# Mutational analysis of a minibinder against a MarR family protein

The starting design was a 65-residue minibinder that laid two helices against a largely helical surface of its target, a MarR family protein from Actinomycetes. All structures and binding changes described here were computed, and none was checked by experiment.

Target sequence: MESSRVDEELTDRFIGAITDWVQQLIRMNTLVATDLGLIPTDLHCLHVLQQDGPMTTGKLGEHVGLSAGAASRMIDRLESAGFVTRARDVADRRKVTVATTPAGLERAGTAYGGLTERTRRDLASFTSDELQVIIRFVELSLRSVESEASALATRGTPA

Starting binder sequence: SRELYERLAERVYRNAEKLAREELEAYKRLYGADDPEEDERLFEVFFSRFYQQQMAVVETFAGPQ

Folding the sequences together gives this model.
């Protein structure tokens, strides 16, 4: 009984801590945006372009949930600040796509430099055995998430 | 537990609301936007993103069995 109660308290502490950690990482993104003269939605746009590659302003607007006008203003600001460029699509030269710039990505990455260094220092404070336990949890959780995501995707279209 | 889930969800809601209001204010300063319908739409977009990002953690670890 005492061991079971202690395990439950530790599990609750873990869940609370990881929830708070994610919340603070999200807050950190807001602070990085401010440091770059941007808003969090601008950083989200850059992430989408980095992950998915160049795309039209319309498609970008859909990804970030902006109206056509708001998306156009966002892209104008990002281009003016040097984070993106416009280019004609190879397959359809009347189609304009937006892509990140190497200089823009470097500026964004540099803004995270302090957290990156702190994180590496924090990891160095653990023993090898301790890091292996942490890695085991992360890998197990990733497999569980992937399995559930696959199951949900299968249920997404009625037969 | 259900009590933990409800406490964490409440905290996420308040934090997401705070962050979304901050982002909307920054957006309006950058663009001088003063259209109440657009403001409401933008707030919902910002809130939904912050809320879903944080709630994914709560649902994964504290969600109903």
């Amino acid at each position: 009984m005492e061991s079971s109660r202690v395990d439950e308290e530790l599990t609750d502490r873990f869940i609370g801590a990881i929830t708070d950690w994610v919340q603070q990482l999200i807050r950190m993104n807001t602070l990085v945006a401010t440091d770059l003269g941007l808003i969090p939605t601008d950083l989200h746009c850059l992430h989408v372009l980095q992950q998915d590659g160049p795309m039209t302003t319309g498609k970008l607007g859909e990804h970030v949930g902006l109206s056509a006008g708001a998306a156009s203003r966002m892209i104008d600001r990002l281009e003016s600040a040097g984070f993106v460029t416009r280019a004609r699509d190879v397959a359809d030269r009347r189609k304009v796509t937006v892509a990140t710039t190497p200089a823009g990505l470097e500026r964004a990455g540099t803004a995270y430099g302090g957290l990156t260094e702190r994180t590496r220092r924090d990891l160095a404070s653990f023993t090898s055995d301790e890091l292996q336990v942490i890695i085991r949890f992360v890998e197990l959780s990733l497999r569980s998430v992937e399995s559930e995501a696959s199951a949900l995707a299968t249920r997404g279209t009625p037969a | 537990s259900r009590e933990l889930y409800e406490r964490l969800a409440e905290r996420v809601y308040r934090n997401a609301e705070k962050l979304a209001r901050e982002e909307l204010e920054a957006y309006k300063r950058l663009y001088g936007a003063d259209d109440p319908e657009e403001d409401e739409r933008l707030f919902e977009v910002f809130f939904s993103r912050f809320y879903q990002q944080q709630m994914a953690v709560v649902e994964t670890f504290a969600g109903p069995q």

On the binder's first helix, Glu23 hydrogen-bonded to target Thr41, while Tyr27, Leu30 and Tyr31 met the region around target Arg73 and Arg77. On its second helix, Phe50, Val57 and Phe61 covered a hydrophobic strip that included target Ile15, Ile18, Val22 and Ile26.

Every mutation was made in the binder. Each trial was built on and compared with the best design so far, termed the reference, and mutations were carried forward only where stated.

## Trial 1

Tyrosine was introduced in place of Glu22, which formed a salt bridge with target Arg27, and methionine in place of Gln53, which grazed target Val22 and Ile26. The pair was predicted to weaken binding. No reliable bound arrangement emerged, so loss of the salt bridge remained only a possible cause.

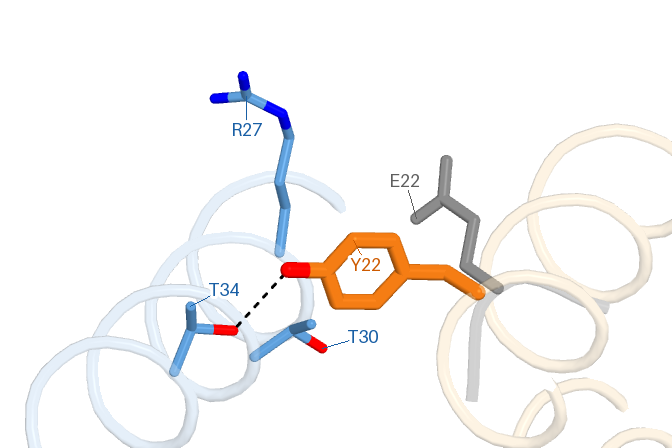
Tyrosine (orange) in place of binder Glu22 (gray), with target Arg27, Thr30 and Thr34 (blue). Dashes in these pictures mark polar contacts in a single prediction; the description keeps to bonds found in a majority of the models.

## Trial 2

The only mutation was tyrosine in place of Arg11, which had marginal contact with target Thr19, Asp20 and Gln23. Predicted affinity was essentially unchanged. The tyrosine packed against and hydrogen-bonded to target Asp20 and Gln23, while binder Arg41 lost its packing on target Ser67. The added polar contacts may only have repaid the cost of displacing water.

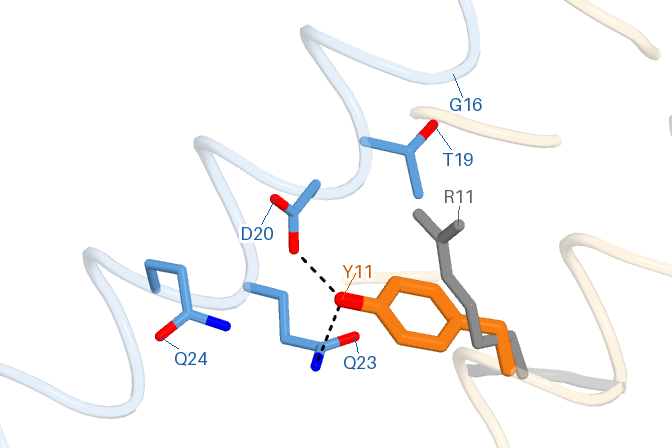
Tyrosine in place of binder Arg11, with target Thr19, Asp20 and Gln23.

## Trial 3

This variant carried phenylalanine in place of Leu42, which brushed target Leu66, and isoleucine in place of Val57, which packed against target Ile18 and Val22. It was expected to be a weaker binder. The complex could not be modelled with confidence, and crowding by either larger side chain was only a conjecture.

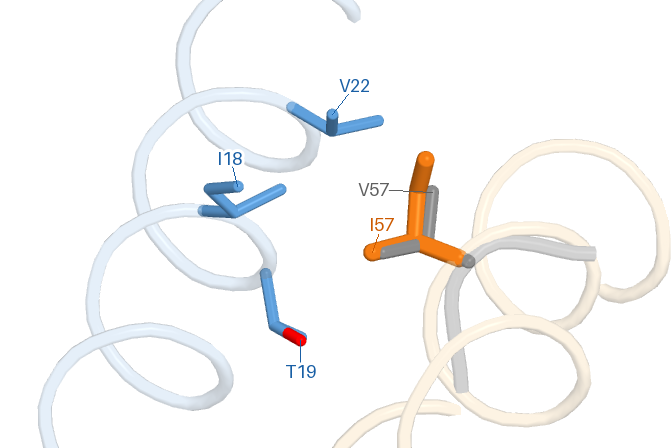
Isoleucine in place of binder Val57, with target Ile18, Thr19 and Val22.

## Trial 4

Proline was tested in place of Val57, on the second helix against target Ile18 and Val22. Predicted affinity increased, and this design became the reference. The proline rested on target Thr19 and Val22, and binder Val58 gained contact with target Thr19. Proline usually disrupts helices, but here its compact ring or a local backbone adjustment may have improved the fit.

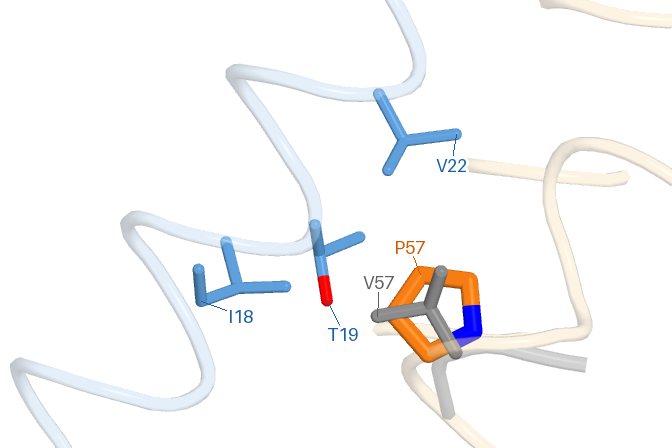
Proline in place of binder Val57, with target Ile18, Thr19 and Val22.

## Trial 5

Glutamine in place of Tyr31 was combined with glycine in place of Gln54. Tyr31 had lain against target Arg73 and Arg77, hydrogen-bonding to the latter, and Gln54 against target Gln23 and Ile26, hydrogen-bonding to the former. The mutations were predicted to strengthen binding, and both were kept.

Binder Gln31 packed against target Arg73, Gly54 made little contact, and binder Asn15 gained a hydrogen bond to target Gln23. Smaller side chains may have let the helices settle better, although neither mutation could be credited alone.

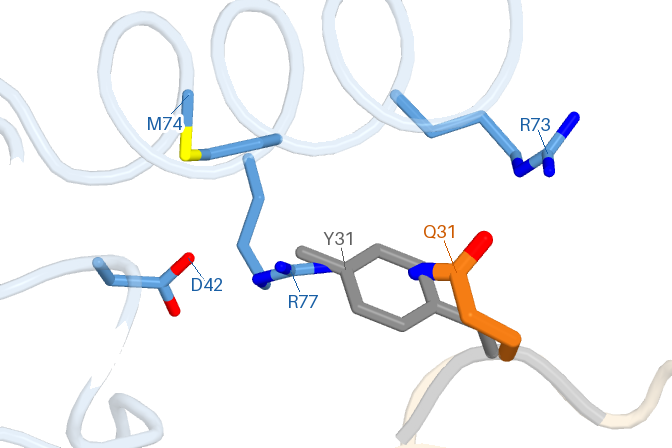
Glutamine in place of binder Tyr31, with target Asp42, Arg73 and Arg77.

## Trial 6

Tyrosine was put in place of Glu23, and aspartate in place of Leu30. The glutamate had packed against target Ile39 and Pro40 and hydrogen-bonded to the backbone and side chain of target Thr41; the leucine had rested on target Arg77. Predicted affinity decreased sharply, and no dependable complex was obtained. An aromatic ring was probably a poor substitute for the carboxylate, though the aspartate may also have contributed.

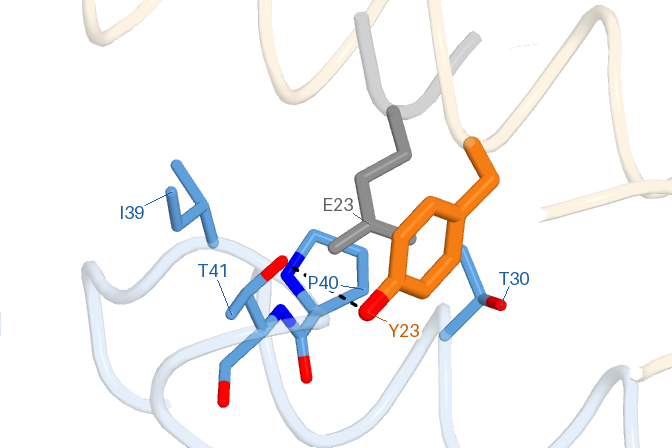
Tyrosine in place of binder Glu23, with target Ile39, Pro40 and Thr41.

## Trial 7

The mutations were lysine in place of Glu38, a salt-bridge partner of target Arg73, and tyrosine in place of Phe50, which contacted target Ile26 and Pro40. Predicted binding stayed about the same.

The lysine made no lasting contact, and the tyrosine lay on target Ile26 and Thr30. Binder Leu30 gained packing on target Leu38 and Ile39, and binder Gln31 bonded to the backbone of target Ala70. These gains may have offset losses, including the bond from binder Tyr27 to target Arg73.

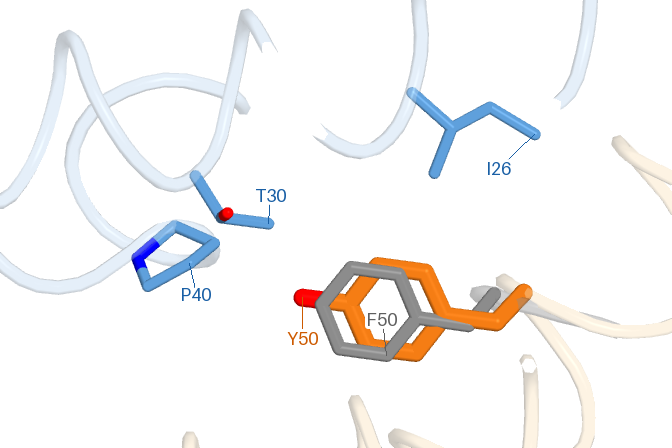
Tyrosine in place of binder Phe50, with target Ile26, Thr30 and Pro40.

## Trial 8

Phenylalanine was introduced in place of both Leu8, which skimmed target Ile15, Gly16 and Thr19, and Leu30, which contacted target Arg77. A weaker binder was expected. The rings packed against target Ile15 and Gly16 and against target Ile39 and Arg77, respectively, so the contacts did not explain the decline.

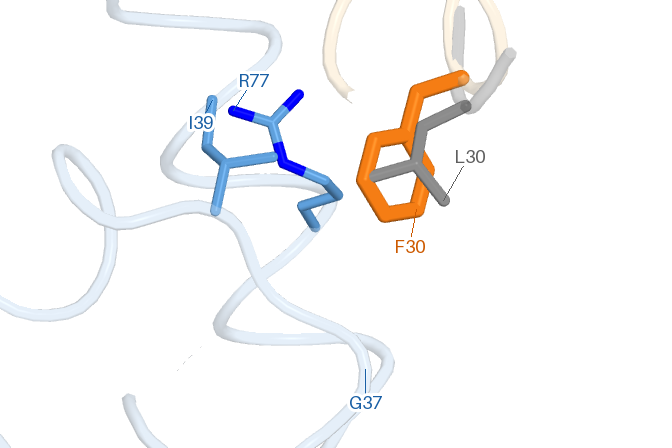
Phenylalanine in place of binder Leu30, with target Gly37, Ile39 and Arg77.

## Trial 9

This trial paired aspartate in place of Glu23, the partner of target Thr41, with glycine in place of Gln53, which now packed against target Ile26. It was predicted to weaken binding greatly, and the binder could not be placed reliably. Aspartate kept the charge but may have lacked the reach, while another glycine could have destabilized the second helix.

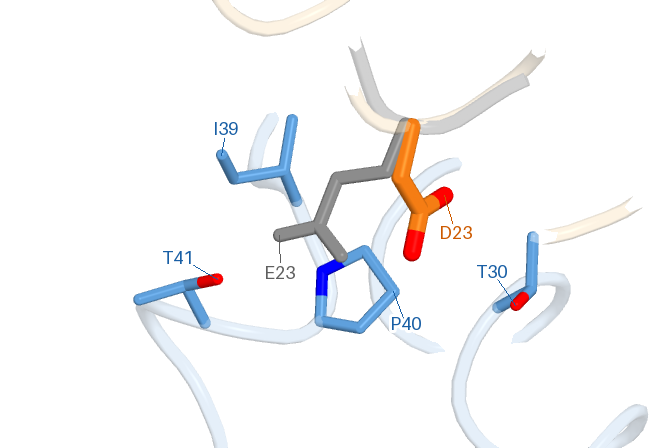
Aspartate in place of binder Glu23, with target Ile39, Pro40 and Thr41.

## Trial 10

Leucine in place of Glu23 and glutamine in place of Leu30 altered the residues facing target Thr41 and Arg77, respectively. The variant was expected to be a much weaker binder and yielded no trustworthy bound structure. Leucine's side chain cannot accept hydrogen bonds, a plausible cause that was not separated from the other mutation.

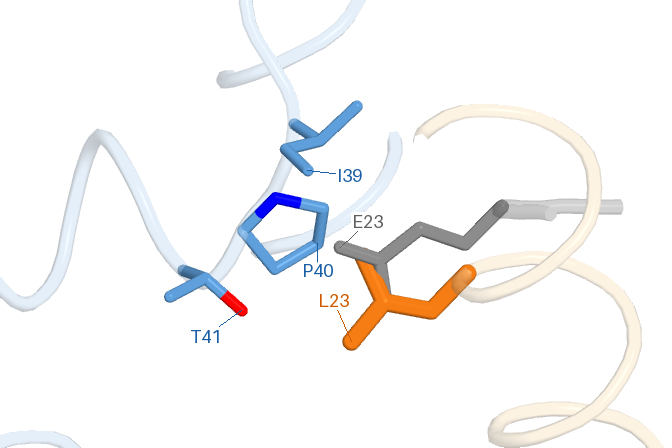
Leucine in place of binder Glu23, with target Ile39, Pro40 and Thr41.

## Trial 11

Lysine was tested in place of Tyr27, which lay on target Ile39 and hydrogen-bonded to target Arg73, together with tyrosine in place of Phe50, beside target Ile26 and Pro40. Predicted affinity decreased steeply, leaving the binding mode uncertain. Because binder Tyr50 had been tolerated in trial 7, suspicion fell on the lysine, which exchanged a ring for a positive charge near an arginine.

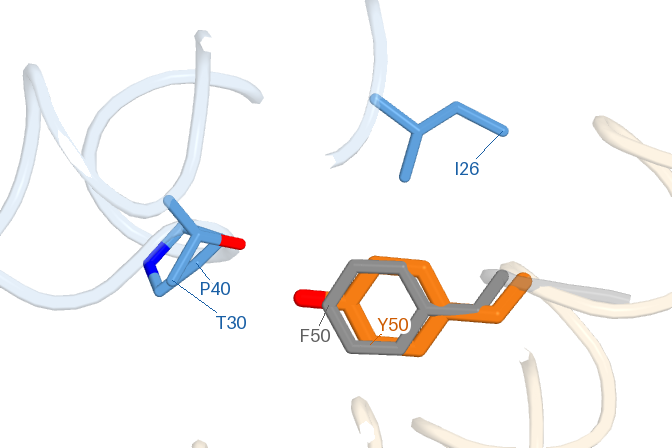
Tyrosine in place of binder Phe50, with target Ile26, Thr30 and Pro40.

## Trial 12

The design received tyrosine in place of Arg11, by then salt-bridged to target Asp20, and glutamate in place of Lys18, which had no persistent contact. It was expected to be a stronger binder and became the reference.

The tyrosine hydrogen-bonded to target Asp20 and packed against it and target Gln23, which lost its bond to binder Asn15. The glutamate formed a salt bridge with target Arg27. This charge pairing was the likelier source of the gain, since the tyrosine alone had been neutral, albeit in an earlier reference.

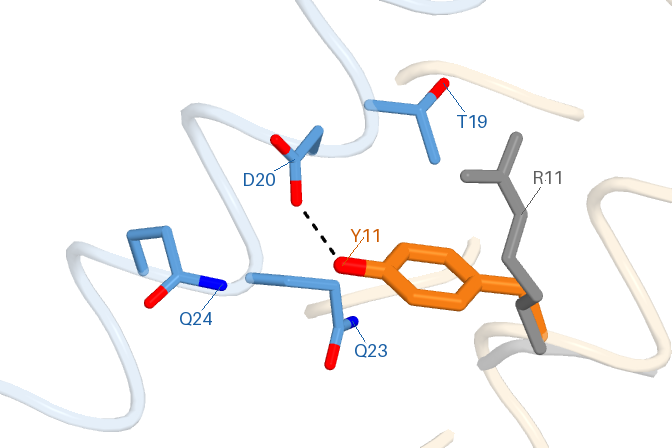
Tyrosine in place of binder Arg11, with target Thr19, Asp20 and Gln23.

## Trial 13

Phenylalanine was put in place of Gln53, which rested against target Ile26. This single mutation was predicted to weaken binding markedly. The ring found no stable partner, and despite gains elsewhere, binder Leu4, Tyr11 and Pro57 lost packing on target Ile15, Asp20 and Thr19, respectively. The bulky residue may have shifted how the binder sat.

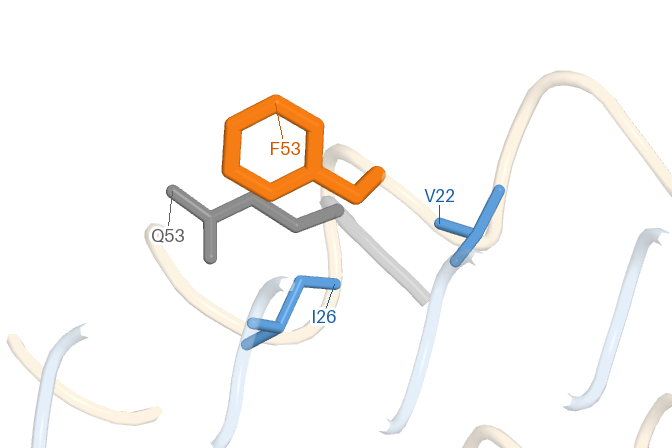
Phenylalanine in place of binder Gln53, with target Val22 and Ile26.

## Trial 14

Lysine in place of Glu23 accompanied histidine in place of Arg49. Both original residues had hydrogen-bonded to target Thr41, and the arginine had also contacted target His44 and the backbone of target Val64. A large decrease in affinity was predicted, with no credible model of the complex. Charge reversal, the shorter histidine or both probably disrupted this polar network.

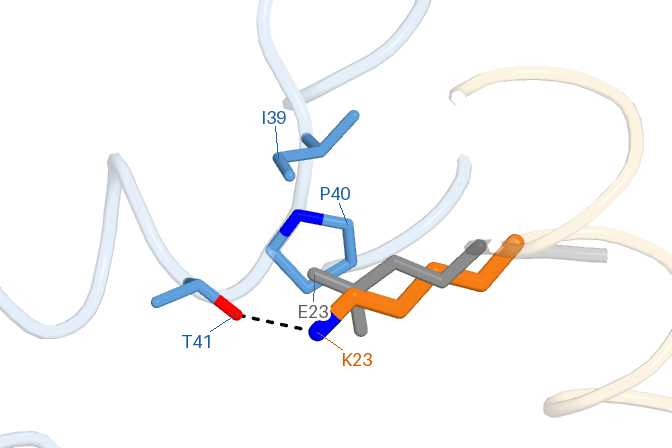
Lysine in place of binder Glu23, with target Ile39, Pro40 and Thr41.

## Trial 15

Lysine was introduced in place of Arg41, which only grazed target Ser67. No appreciable change in binding was predicted. The lysine had no consistent contact, as might be expected for a conservative exchange at the edge of the interface.

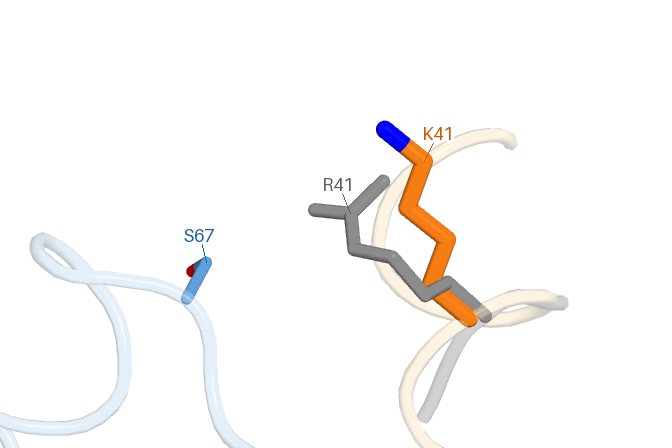
Lysine in place of binder Arg41, with target Ser67.

## Trial 16

This variant had isoleucine in place of Gln53, which contacted target Ile26, and tyrosine in place of Pro57, which contacted target Thr19 and Val22. It was expected to be a far weaker binder. The isoleucine still met target Ile26, and the tyrosine packed against target Ile18 and Val22. The contacts gave no clear explanation, though the fit associated with proline may have been lost.

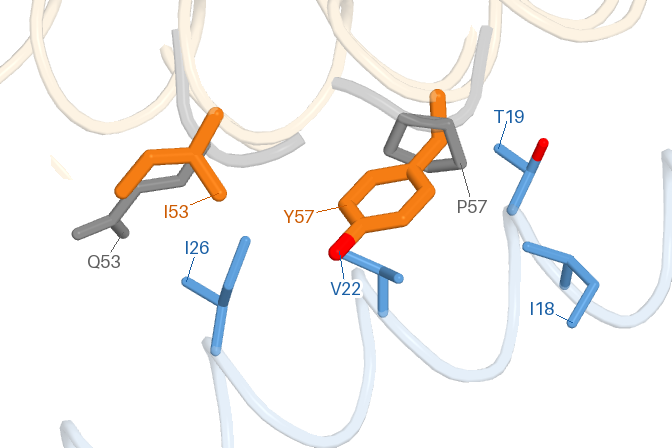
Tyrosine in place of binder Pro57 and isoleucine in place of Gln53, with target Ile18, Thr19, Val22 and Ile26.

## Trial 17

Glutamine was tested in place of Glu23, bonded to target Thr41, with serine in place of Pro57, packed against target Thr19 and Val22. Predicted affinity decreased greatly.

The glutamine kept its packing and bonded to the side chain of target Thr41 but not its backbone. Binder Arg49 traded its bond to that threonine for one to target His44, and the serine bonded to target Thr19. Loss of either the carboxylate or the proline could have been responsible.

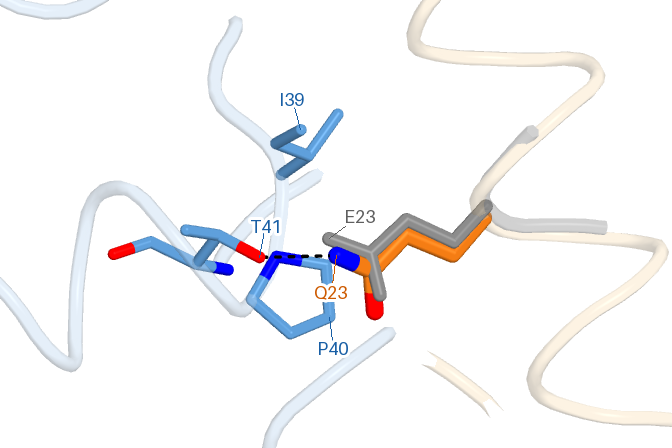
Glutamine in place of binder Glu23, with target Ile39, Pro40 and Thr41.

## Trial 18

Glutamate was put in place of Leu8, which now packed against target Ile15, Gly16 and Thr19. Predicted affinity held roughly level. The glutamate made only slight contact, but binder Ala62 gained packing on target Ile15, perhaps compensating.

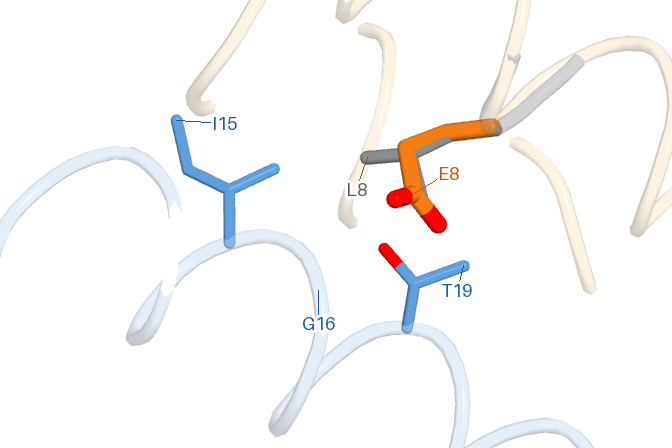
Glutamate in place of binder Leu8, with target Ile15, Gly16 and Thr19.

## Trial 19

Arginine in place of Glu38, which paired with target Arg73, was combined with tryptophan in place of Phe50, which lay on target Ile26 and Pro40. The mutations were predicted to weaken binding severely.

The tryptophan kept the same partners, but the arginine sat close to target Arg73, which lost its contacts with binder Tyr27 and Gln31. Lysine at position 38 had been tolerated in trial 7, so charge alone seemed an insufficient explanation; the arginine's placement or the tryptophan's bulk may have mattered.

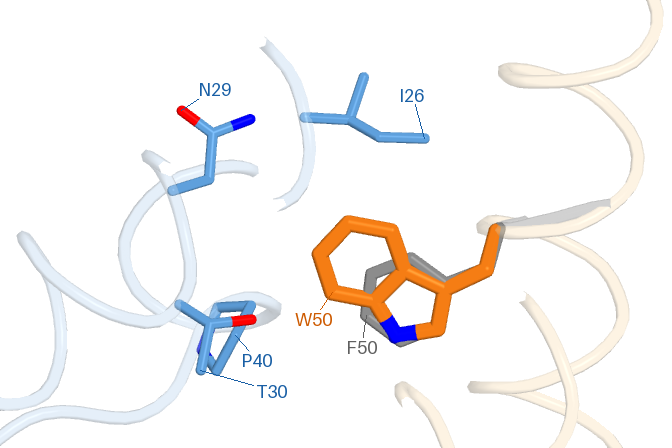
Tryptophan in place of binder Phe50, with target Ile26, Thr30 and Pro40.

## Final design and interface preferences

The best design came from trial 12. It carried tyrosine in place of Arg11, glutamate in place of Lys18, glutamine in place of Tyr31, glycine in place of Gln54 and proline in place of Val57. Its interface was modelled confidently, and it was expected to be a much stronger binder than the starting design.

Final binder sequence: SRELYERLAEYVYRNAEELAREELEAYKRLQGADDPEEDERLFEVFFSRFYQQGMAPVETFAGPQ

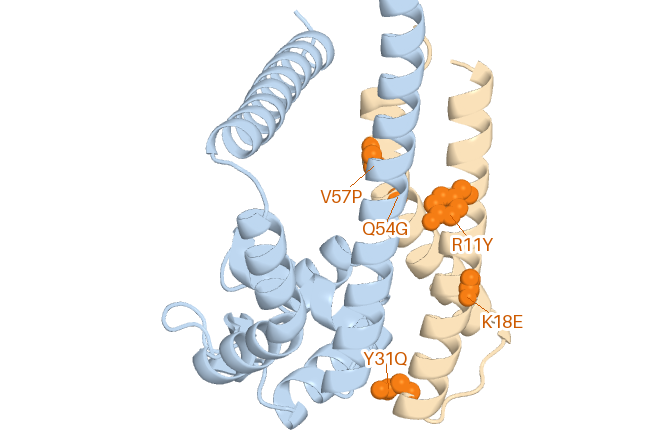
The final complex, with the target in pale blue, the binder in pale orange and side chains that differ from the start as orange spheres.

The predictions favored a polar anchor around target Thr41, supplied by binder Glu23 and Arg49. Every variant lacking Glu23 fared far worse, although each also carried another mutation. They likewise favored binder Tyr27 against target Ile39 and Arg73, and an acidic residue at binder position 18 opposite target Arg27.

Along the target's hydrophobic strip, the preferred binder kept aromatic Phe50 and Phe61 with compact residues between them: proline at 57, the only mutation to help on its own, and glycine at 54, which arrived with Gln31. Binder positions 8, 11 and 41 each tolerated a substitution. The predictions argued against phenylalanine at 53 and, less directly, against lysine at 27, arginine at 38 combined with tryptophan at 50, and larger residues at 57. Overall, they favored close fit and well-placed charges over added hydrophobic bulk.